Designing a minibinder against Rof

The target is the bacterial transcriptional antiterminator Rof.

Target sequence: MSHPSDPYTPINCEFHDVLEATATRRTEAVIRFLDDDGATQERETRIVTLSARDGVEYAELGTGERIRLDRLIAVGGSVLADFAPPA

Starting binder sequence: HLTAKDINFRNGTLLTEDGREIPVASAEEIFRRIGVPASPAPTSAVRRHGVIYALFEVEDKNGIRYEIKIAAREKGSKSSYPRPRAFIRRLN

Modelled complex:
């Protein structure tokens, strides 16, 4: 779990694989995340792609938003907090 | 500087846009299957916990463009990441 003001922390690899599969299949999912103000947001959209810049990873949503992976709460039925934190 | 030799992609799976998982022996087999030269350089790559995530954007002889993402343990790492995975989708 990461607050919006924290430095980026990589997420669990198996949750990352869920994101990659979602983007590959181009399926719409309910995506919950923390915005820049720390408020929970929800979108029903697809993940266009995953990207990385300067060591920080993002999900690029069909809405045009770029969300740090460590600010994600859930994608579909998969909740990030249910996966083990990375070592 | 990452190269294909830094990626331990042996006996992995390739996920396609229609959800099929295809066993592939190597990253080179993926490129051969789509008719692209066997060892393109990745467009970008990220290391995370002993795993390399590499992105390839390639074009076959017919002008069809593909995005291929490969996730595999970095050679020599002690990561517990399971078998290697790749993801392919057509861009155009």
């Amino acid at each position: 779990m990461s607050h919006p003001s924290d430095p980026y922390t990589p997420i669990n690899c198996e949750f990352h694989d869920v994101l990659e599969a979602t983007a590959t299949r181009r399926t719409e999912a309910v995506i919950r995340f923390l915005d820049d103000d720390g408020a929970t947001q929800e979108r029903e959209t697809r993940i266009v792609t995953l990207s990385a810049r300067d060591g920080v990873e993002y999900a690029e949503l069909g809405t045009g938003e770029r969300i740090r992976l460590d600010r994600l709460i859930a994608v579909g039925g998969s909740v990030l907090a249910d996966f083990a934190p990375p070592a | 500087h990452l190269t294909a030799k830094d990626i331990n992609f042996r006996n992995g799976t390739l996920l396609t846009e229609d959800g099929r998982e295809i066993p592939v022996a190597s990253a080179e087999e993926i490129f051969r299957r789509i008719g692209v030269p066997a060892s393109p350089a990745p467009t970008s790559a990220v290391r995370r916990h002993g795993v390399i995530y590499a992105l390839f954007e390639v074009e076959d002889k017919n002008g069809i463009r593909y995005e291929i993402k490969i996730a595999a343990r970095e050679k020599g790492s002690k990561s517990s990441y399971p078998r290697p995975r790749a993801f392919i989708r057509r861009l155009n």

Nothing here is measured: every structure and outcome is computed by a model that predicts protein structures.

Round 1. Does the binder mutation Tyr53→Leu weaken the interaction with Rof?

Prediction: No, the modelled interaction tightens. On the binder's fourth strand, tyrosine rests against Rof's Cys13 and His16, whereas leucine only grazes Rof's His16 and Glu20. Binder Phe87 also gains contact with Rof's Asp17, so removing the ring may let neighbors settle closer. This variant becomes the baseline, the design on which further mutations are made.

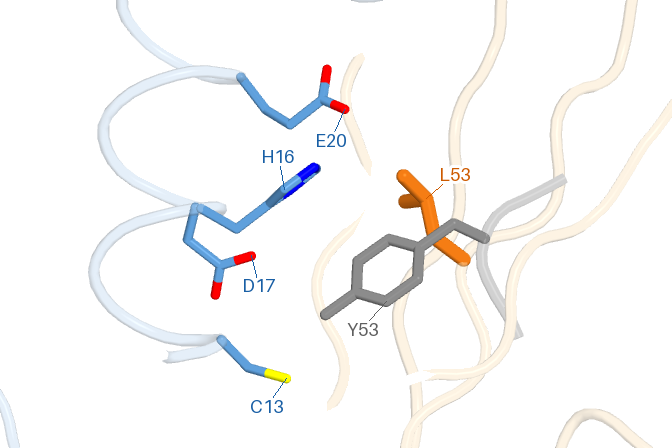
Tyr53→Leu, with the old side chain gray, the new one orange, and Rof's Cys13, His16, Asp17 and Glu20 blue. Throughout, dashed lines are the polar contacts of just the one model drawn; the text counts only contacts that most of the models share.

Round 2. Is Phe87→Arg predicted to strengthen or weaken binding?

Prediction: It is expected to weaken binding greatly. From the sixth strand, phenylalanine covers Asp17, Glu20, Ala21 and Thr24 on a Rof helix. With arginine, the binder cannot be placed reliably, suggesting that this patch suits a flat, nonpolar ring despite its acidic residues.

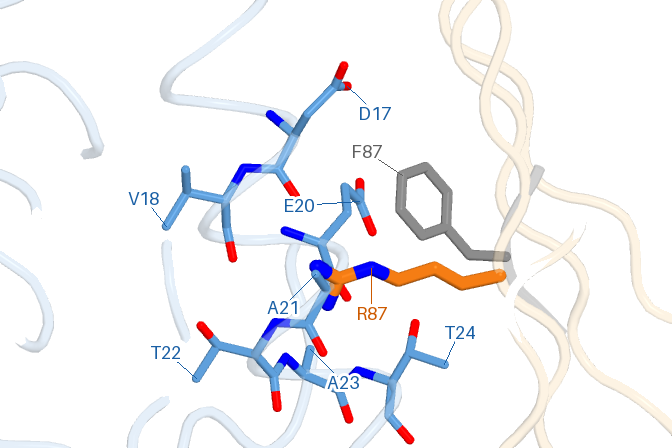
Phe87→Arg overlaid on the baseline pose, near Rof's Asp17, Glu20, Ala21 and Thr24.

Round 3. Is Leu15→Arg harmful or helpful?

Prediction: Very harmful, apparently. Leucine, on the first strand, nestles against Rof's Ala21 and Thr24, while the arginine variant finds no convincing fit. The methyl groups of those target residues are probably poor partners for a long, charged side chain.

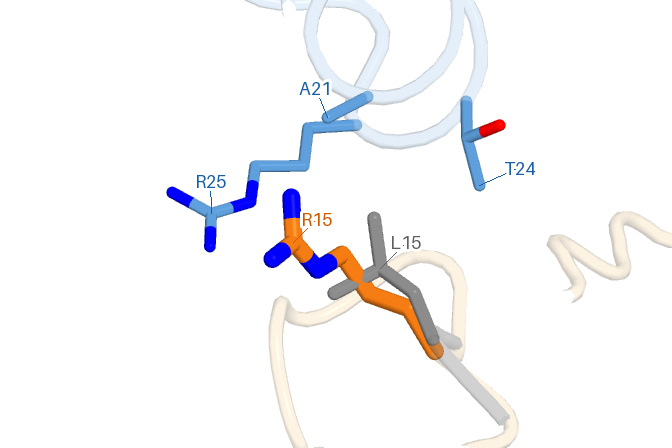
Leu15→Arg overlaid on the baseline pose, near Rof's Ala21, Thr24 and Arg25.

Round 4. Suppose Gly19→Trp is introduced. What happens to binding?

Prediction: Computed binding decreases sharply. This second-strand glycine just brushes Rof's Arg25, and tryptophan leaves the docking uncertain. The large ring may not fit, or the binder may need a backbone shape that glycine adopts easily.

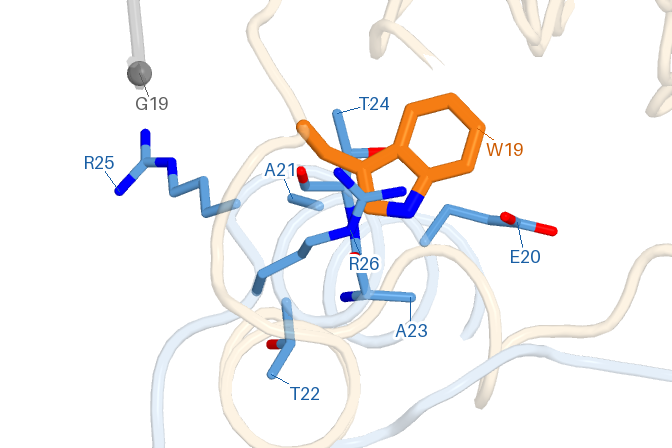
Gly19→Trp overlaid on the baseline pose, beside Rof's Glu20 through Arg26.

Round 5. How does Leu15→Ile fare compared with the baseline?

Prediction: It fares worse. Leucine contacts Rof's Ala21 and Thr24, but isoleucine keeps only a faint touch on Thr24. Both are nonpolar and equal in size, so the likely cause is shape: isoleucine branches closer to the backbone.

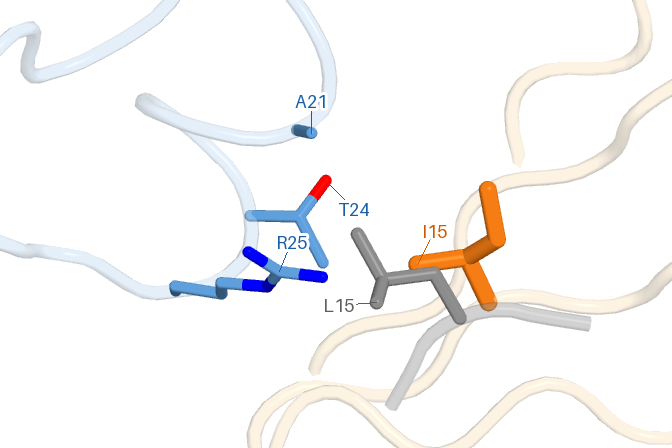
Leu15→Ile beside Rof's Ala21, Thr24 and Arg25.

Round 6. Does Ile88→Asp leave the predicted affinity intact?

Prediction: No, modelled affinity drops. Either residue at this sixth-strand position only skims Rof's Thr24, so the contacts do not explain the loss. Aspartate generally suits strands less well than isoleucine and might unsettle the binder itself.

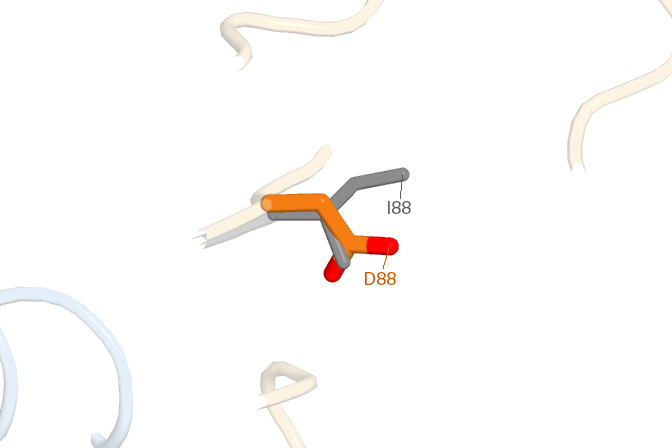
Ile88→Asp, with no Rof residue near enough to show.

Round 7. Does Arg48→Phe weaken the interaction?

Prediction: Yes, the computed interaction weakens severely. From the third strand, arginine lies against Rof's Pro10 and His16, hydrogen-bonds to that histidine and forms a salt bridge with Rof's Glu57. Phenylalanine can supply neither polar link, which may be why no dependable complex emerges.

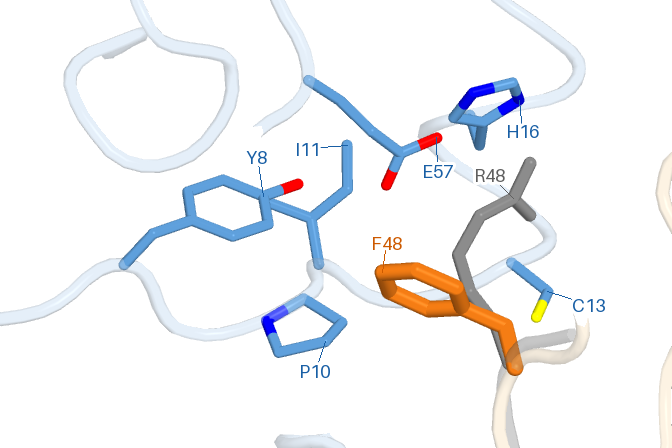
Arg48→Phe overlaid on the baseline pose, near Rof's Pro10, His16 and Glu57.

Round 8. Is Glu17→Leu expected to strengthen or weaken binding?

Prediction: It is predicted to weaken binding considerably. This binder loop glutamate forms a salt bridge with Rof's Arg26. Leucine has no charge to offer and leaves the binder's placement in doubt, suggesting that the pairing helps anchor the loop.

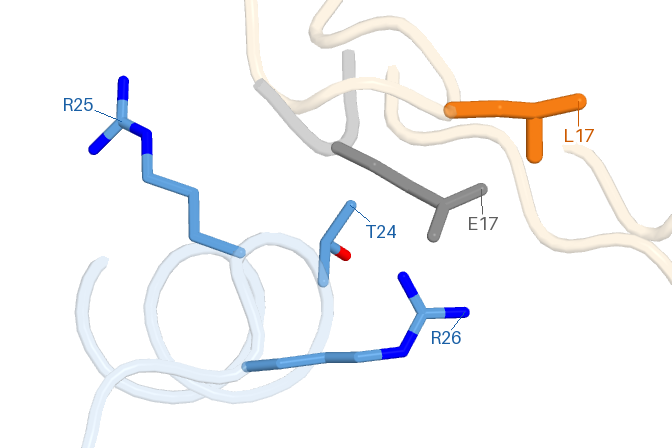
Glu17→Leu beside Rof's Thr24, Arg25 and Arg26.

Round 9. Is Glu17→Asp harmful or helpful?

Prediction: Helpful, apparently. Aspartate keeps the salt bridge to Rof's Arg26 and adds contact with Rof's Thr24, while binder Arg89 now leans on that same Arg26. An acid shorter by one carbon may draw the surfaces together. The mutation joins Leu53 in the baseline.

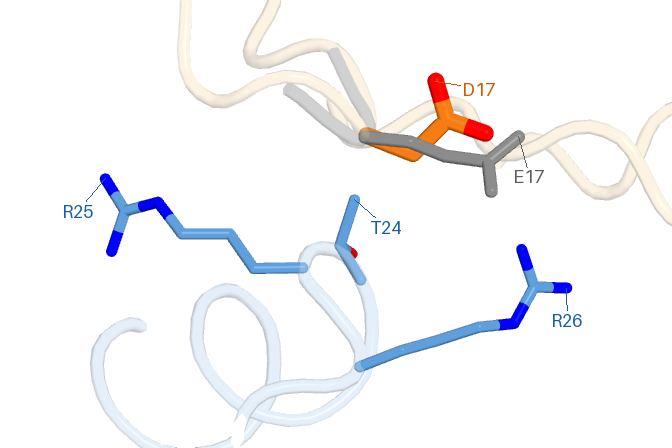
Glu17→Asp beside Rof's Thr24, Arg25 and Arg26.

Round 10. What happens to binding if Arg85→Glu is introduced?

Prediction: Modelled binding decreases steeply. This sixth-strand arginine sits against Rof's Asp17 in a salt bridge, and the glutamate variant has no trustworthy docking. Reversing the charge probably turns attraction into repulsion.

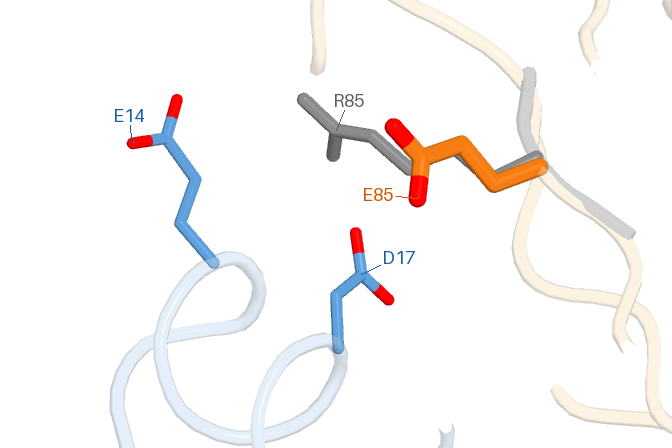
Arg85→Glu overlaid on the baseline pose, near Rof's Glu14 and Asp17.

Round 11. How does the Arg48→Gln variant compare with the baseline?

Prediction: It fares worse. Arginine here reaches Rof's Pro10, Cys13, His16 and Glu57. Glutamine retains only the proline contact, losing both the hydrogen bond and the salt bridge. Together with the phenylalanine result, this suggests that the site needs length and positive charge.

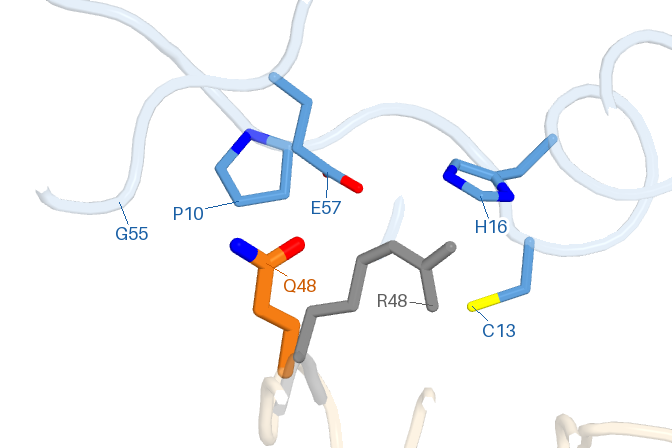
Arg48→Gln beside Rof's Pro10, Cys13, His16 and Glu57.

Round 12. Does Arg89→Glu leave the computed affinity intact?

Prediction: No, predicted affinity drops substantially. This sixth-strand arginine hydrogen-bonds to the backbone of Rof's Ala23 and Val48 and touches its Thr24 and Arg26. An acid might seem a better neighbor for Arg26, yet glutamate holds no consistent contact and the binder docks differently. The backbone bonds, which glutamate's side chain cannot donate, likely outweigh the repulsion between the arginines.

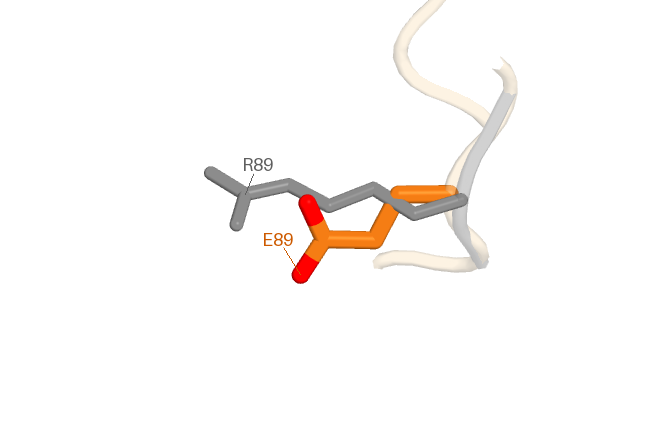
Arg89→Glu, with the baseline binder overlaid on the new pose and no Rof residue near enough to show.

Round 13. Does Tyr81→Leu weaken the interaction?

Prediction: Yes, the modelled interaction is much weaker. This loop tyrosine presses on Rof's Cys13 and Asp17 and hydrogen-bonds to the latter. With leucine, no credible arrangement is found. Ring and hydroxyl disappear together, so either or both could matter.

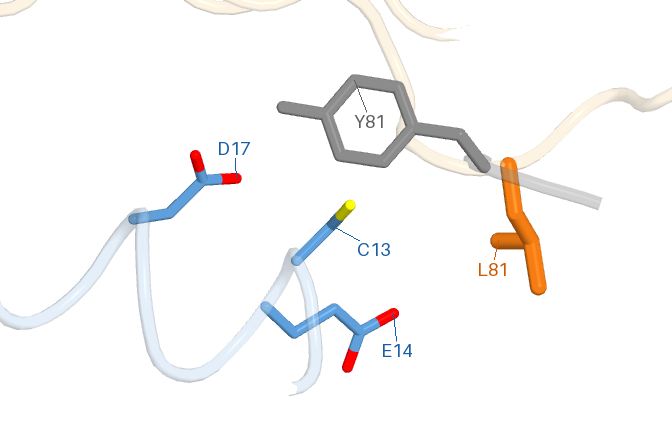
Tyr81→Leu overlaid on the baseline pose, near Rof's Cys13, Glu14 and Asp17.

Round 14. Is Leu15→Tyr predicted to strengthen or weaken binding?

Prediction: It is expected to weaken binding. In the current baseline, leucine meets Rof's Ala21, Thr24 and Arg25, whereas tyrosine scarcely reaches Thr24. Binder His49 and Val51 also lose their respective contacts with Rof's Pro86 and Cys13, as though the bulkier ring nudges the binder out of position.

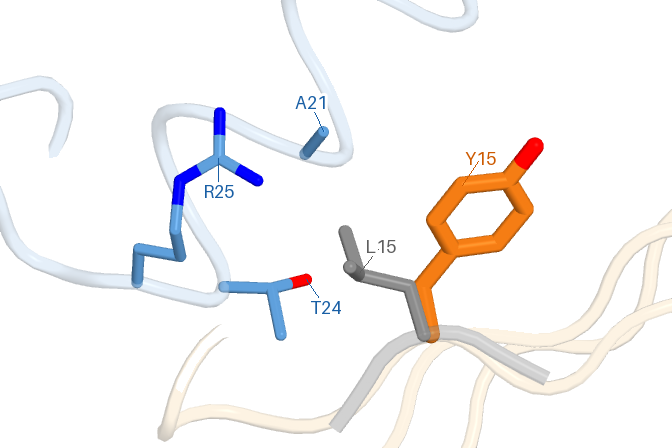
Leu15→Tyr beside Rof's Ala21, Thr24 and Arg25.

Round 15. Is Lys69→Phe harmful or helpful?

Prediction: Very harmful, apparently. Lysine, on the fifth strand, lies along Rof's Glu20 and pairs with its charge. Phenylalanine leaves the complex poorly defined, plausibly because it puts a rigid, nonpolar ring beside an acid that has lost its partner.

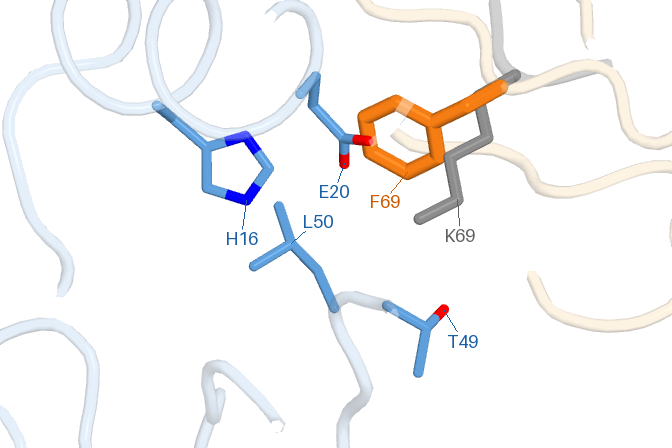
Lys69→Phe overlaid on the baseline pose, near Rof's His16, Glu20, Thr49 and Leu50.

Round 16. Suppose the mutation is Lys69→Arg. What happens to binding?

Prediction: Computed binding decreases. Arginine preserves the salt bridge to Rof's Glu20, touches its Leu50, and hydrogen-bonds to its Thr49 and the Leu50 backbone. Meanwhile, binder Arg89 no longer rests on Rof's Arg26. That loss may contribute, but the contacts do not clearly explain the result. Extra local bonds need not improve the whole interface.

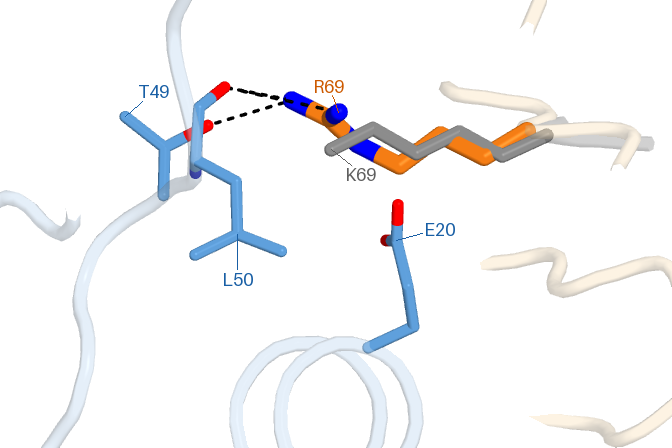
Lys69→Arg beside Rof's Glu20, Thr49 and Leu50.

Round 17. How does Leu53→Arg fare compared with the baseline?

Prediction: It fares better. Where leucine only grazes Rof's His16 and Glu20, arginine lies against His16, hydrogen-bonds to the backbone of Rof's Cys13 and forms a salt bridge with Rof's Asp17. Binder Arg48 gives up its contacts with His16 and bonds to the backbone of Rof's Gly55. A flexible, positive side chain seems to suit this acidic helix better than leucine or tyrosine, and the mutation is kept.

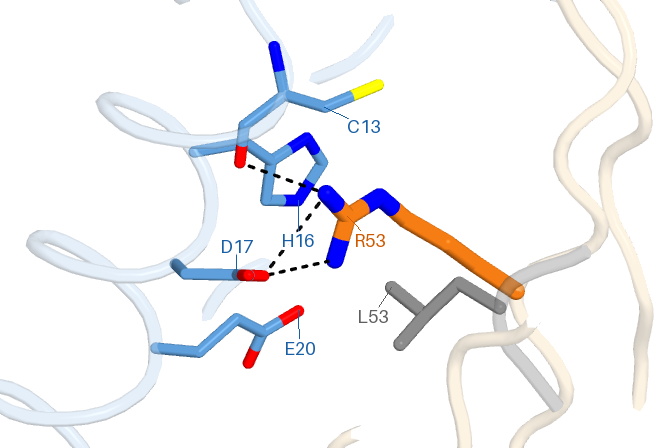
Leu53→Arg beside Rof's Cys13, His16, Asp17 and Glu20.

The best design in the series carries Glu17→Asp/Tyr53→Arg relative to the start. It ranks far above the starting binder, and its interface is predicted with confidence.

Final binder sequence: HLTAKDINFRNGTLLTDDGREIPVASAEEIFRRIGVPASPAPTSAVRRHGVIRALFEVEDKNGIRYEIKIAAREKGSKSSYPRPRAFIRRLN

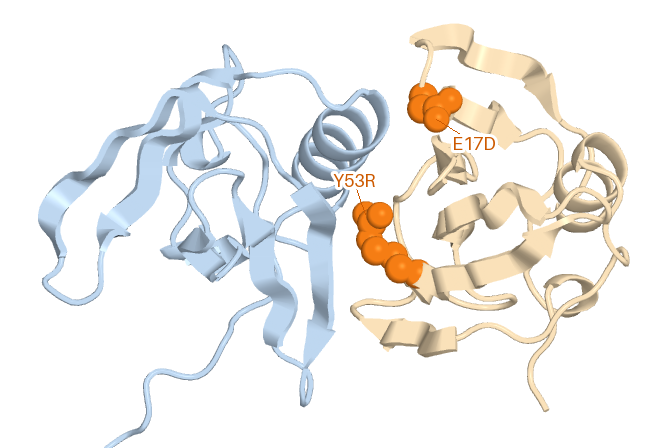
The final complex, with Rof pale blue, the binder pale orange, and the side chains from Glu17→Asp/Tyr53→Arg as orange spheres.

What does Rof want from a binder? The predictions favor positive side chains facing its acids: binder Arg53 and Arg85 at Rof's Asp17, binder Lys69 at its Glu20, and binder Arg48 at its Glu57. Rof's Arg26 calls for an acid at binder position 17, preferably aspartate. Binder Leu15 and Phe87 supply nonpolar cover around Rof's Ala21 and Thr24, while binder Tyr81 hydrogen-bonds to Rof's Asp17 and binder Arg89 to the target's backbone.

The predictions disfavor removing the charge at binder positions 17, 48 or 69, reversing it at 85 or 89, and placing arginine at 15 or 87. They also argue against tryptophan at 19, leucine at 81 and aspartate at 88. Shape appears to matter even within a chemical class, since leucine outranks isoleucine and tyrosine at 15, and lysine outranks arginine at 69.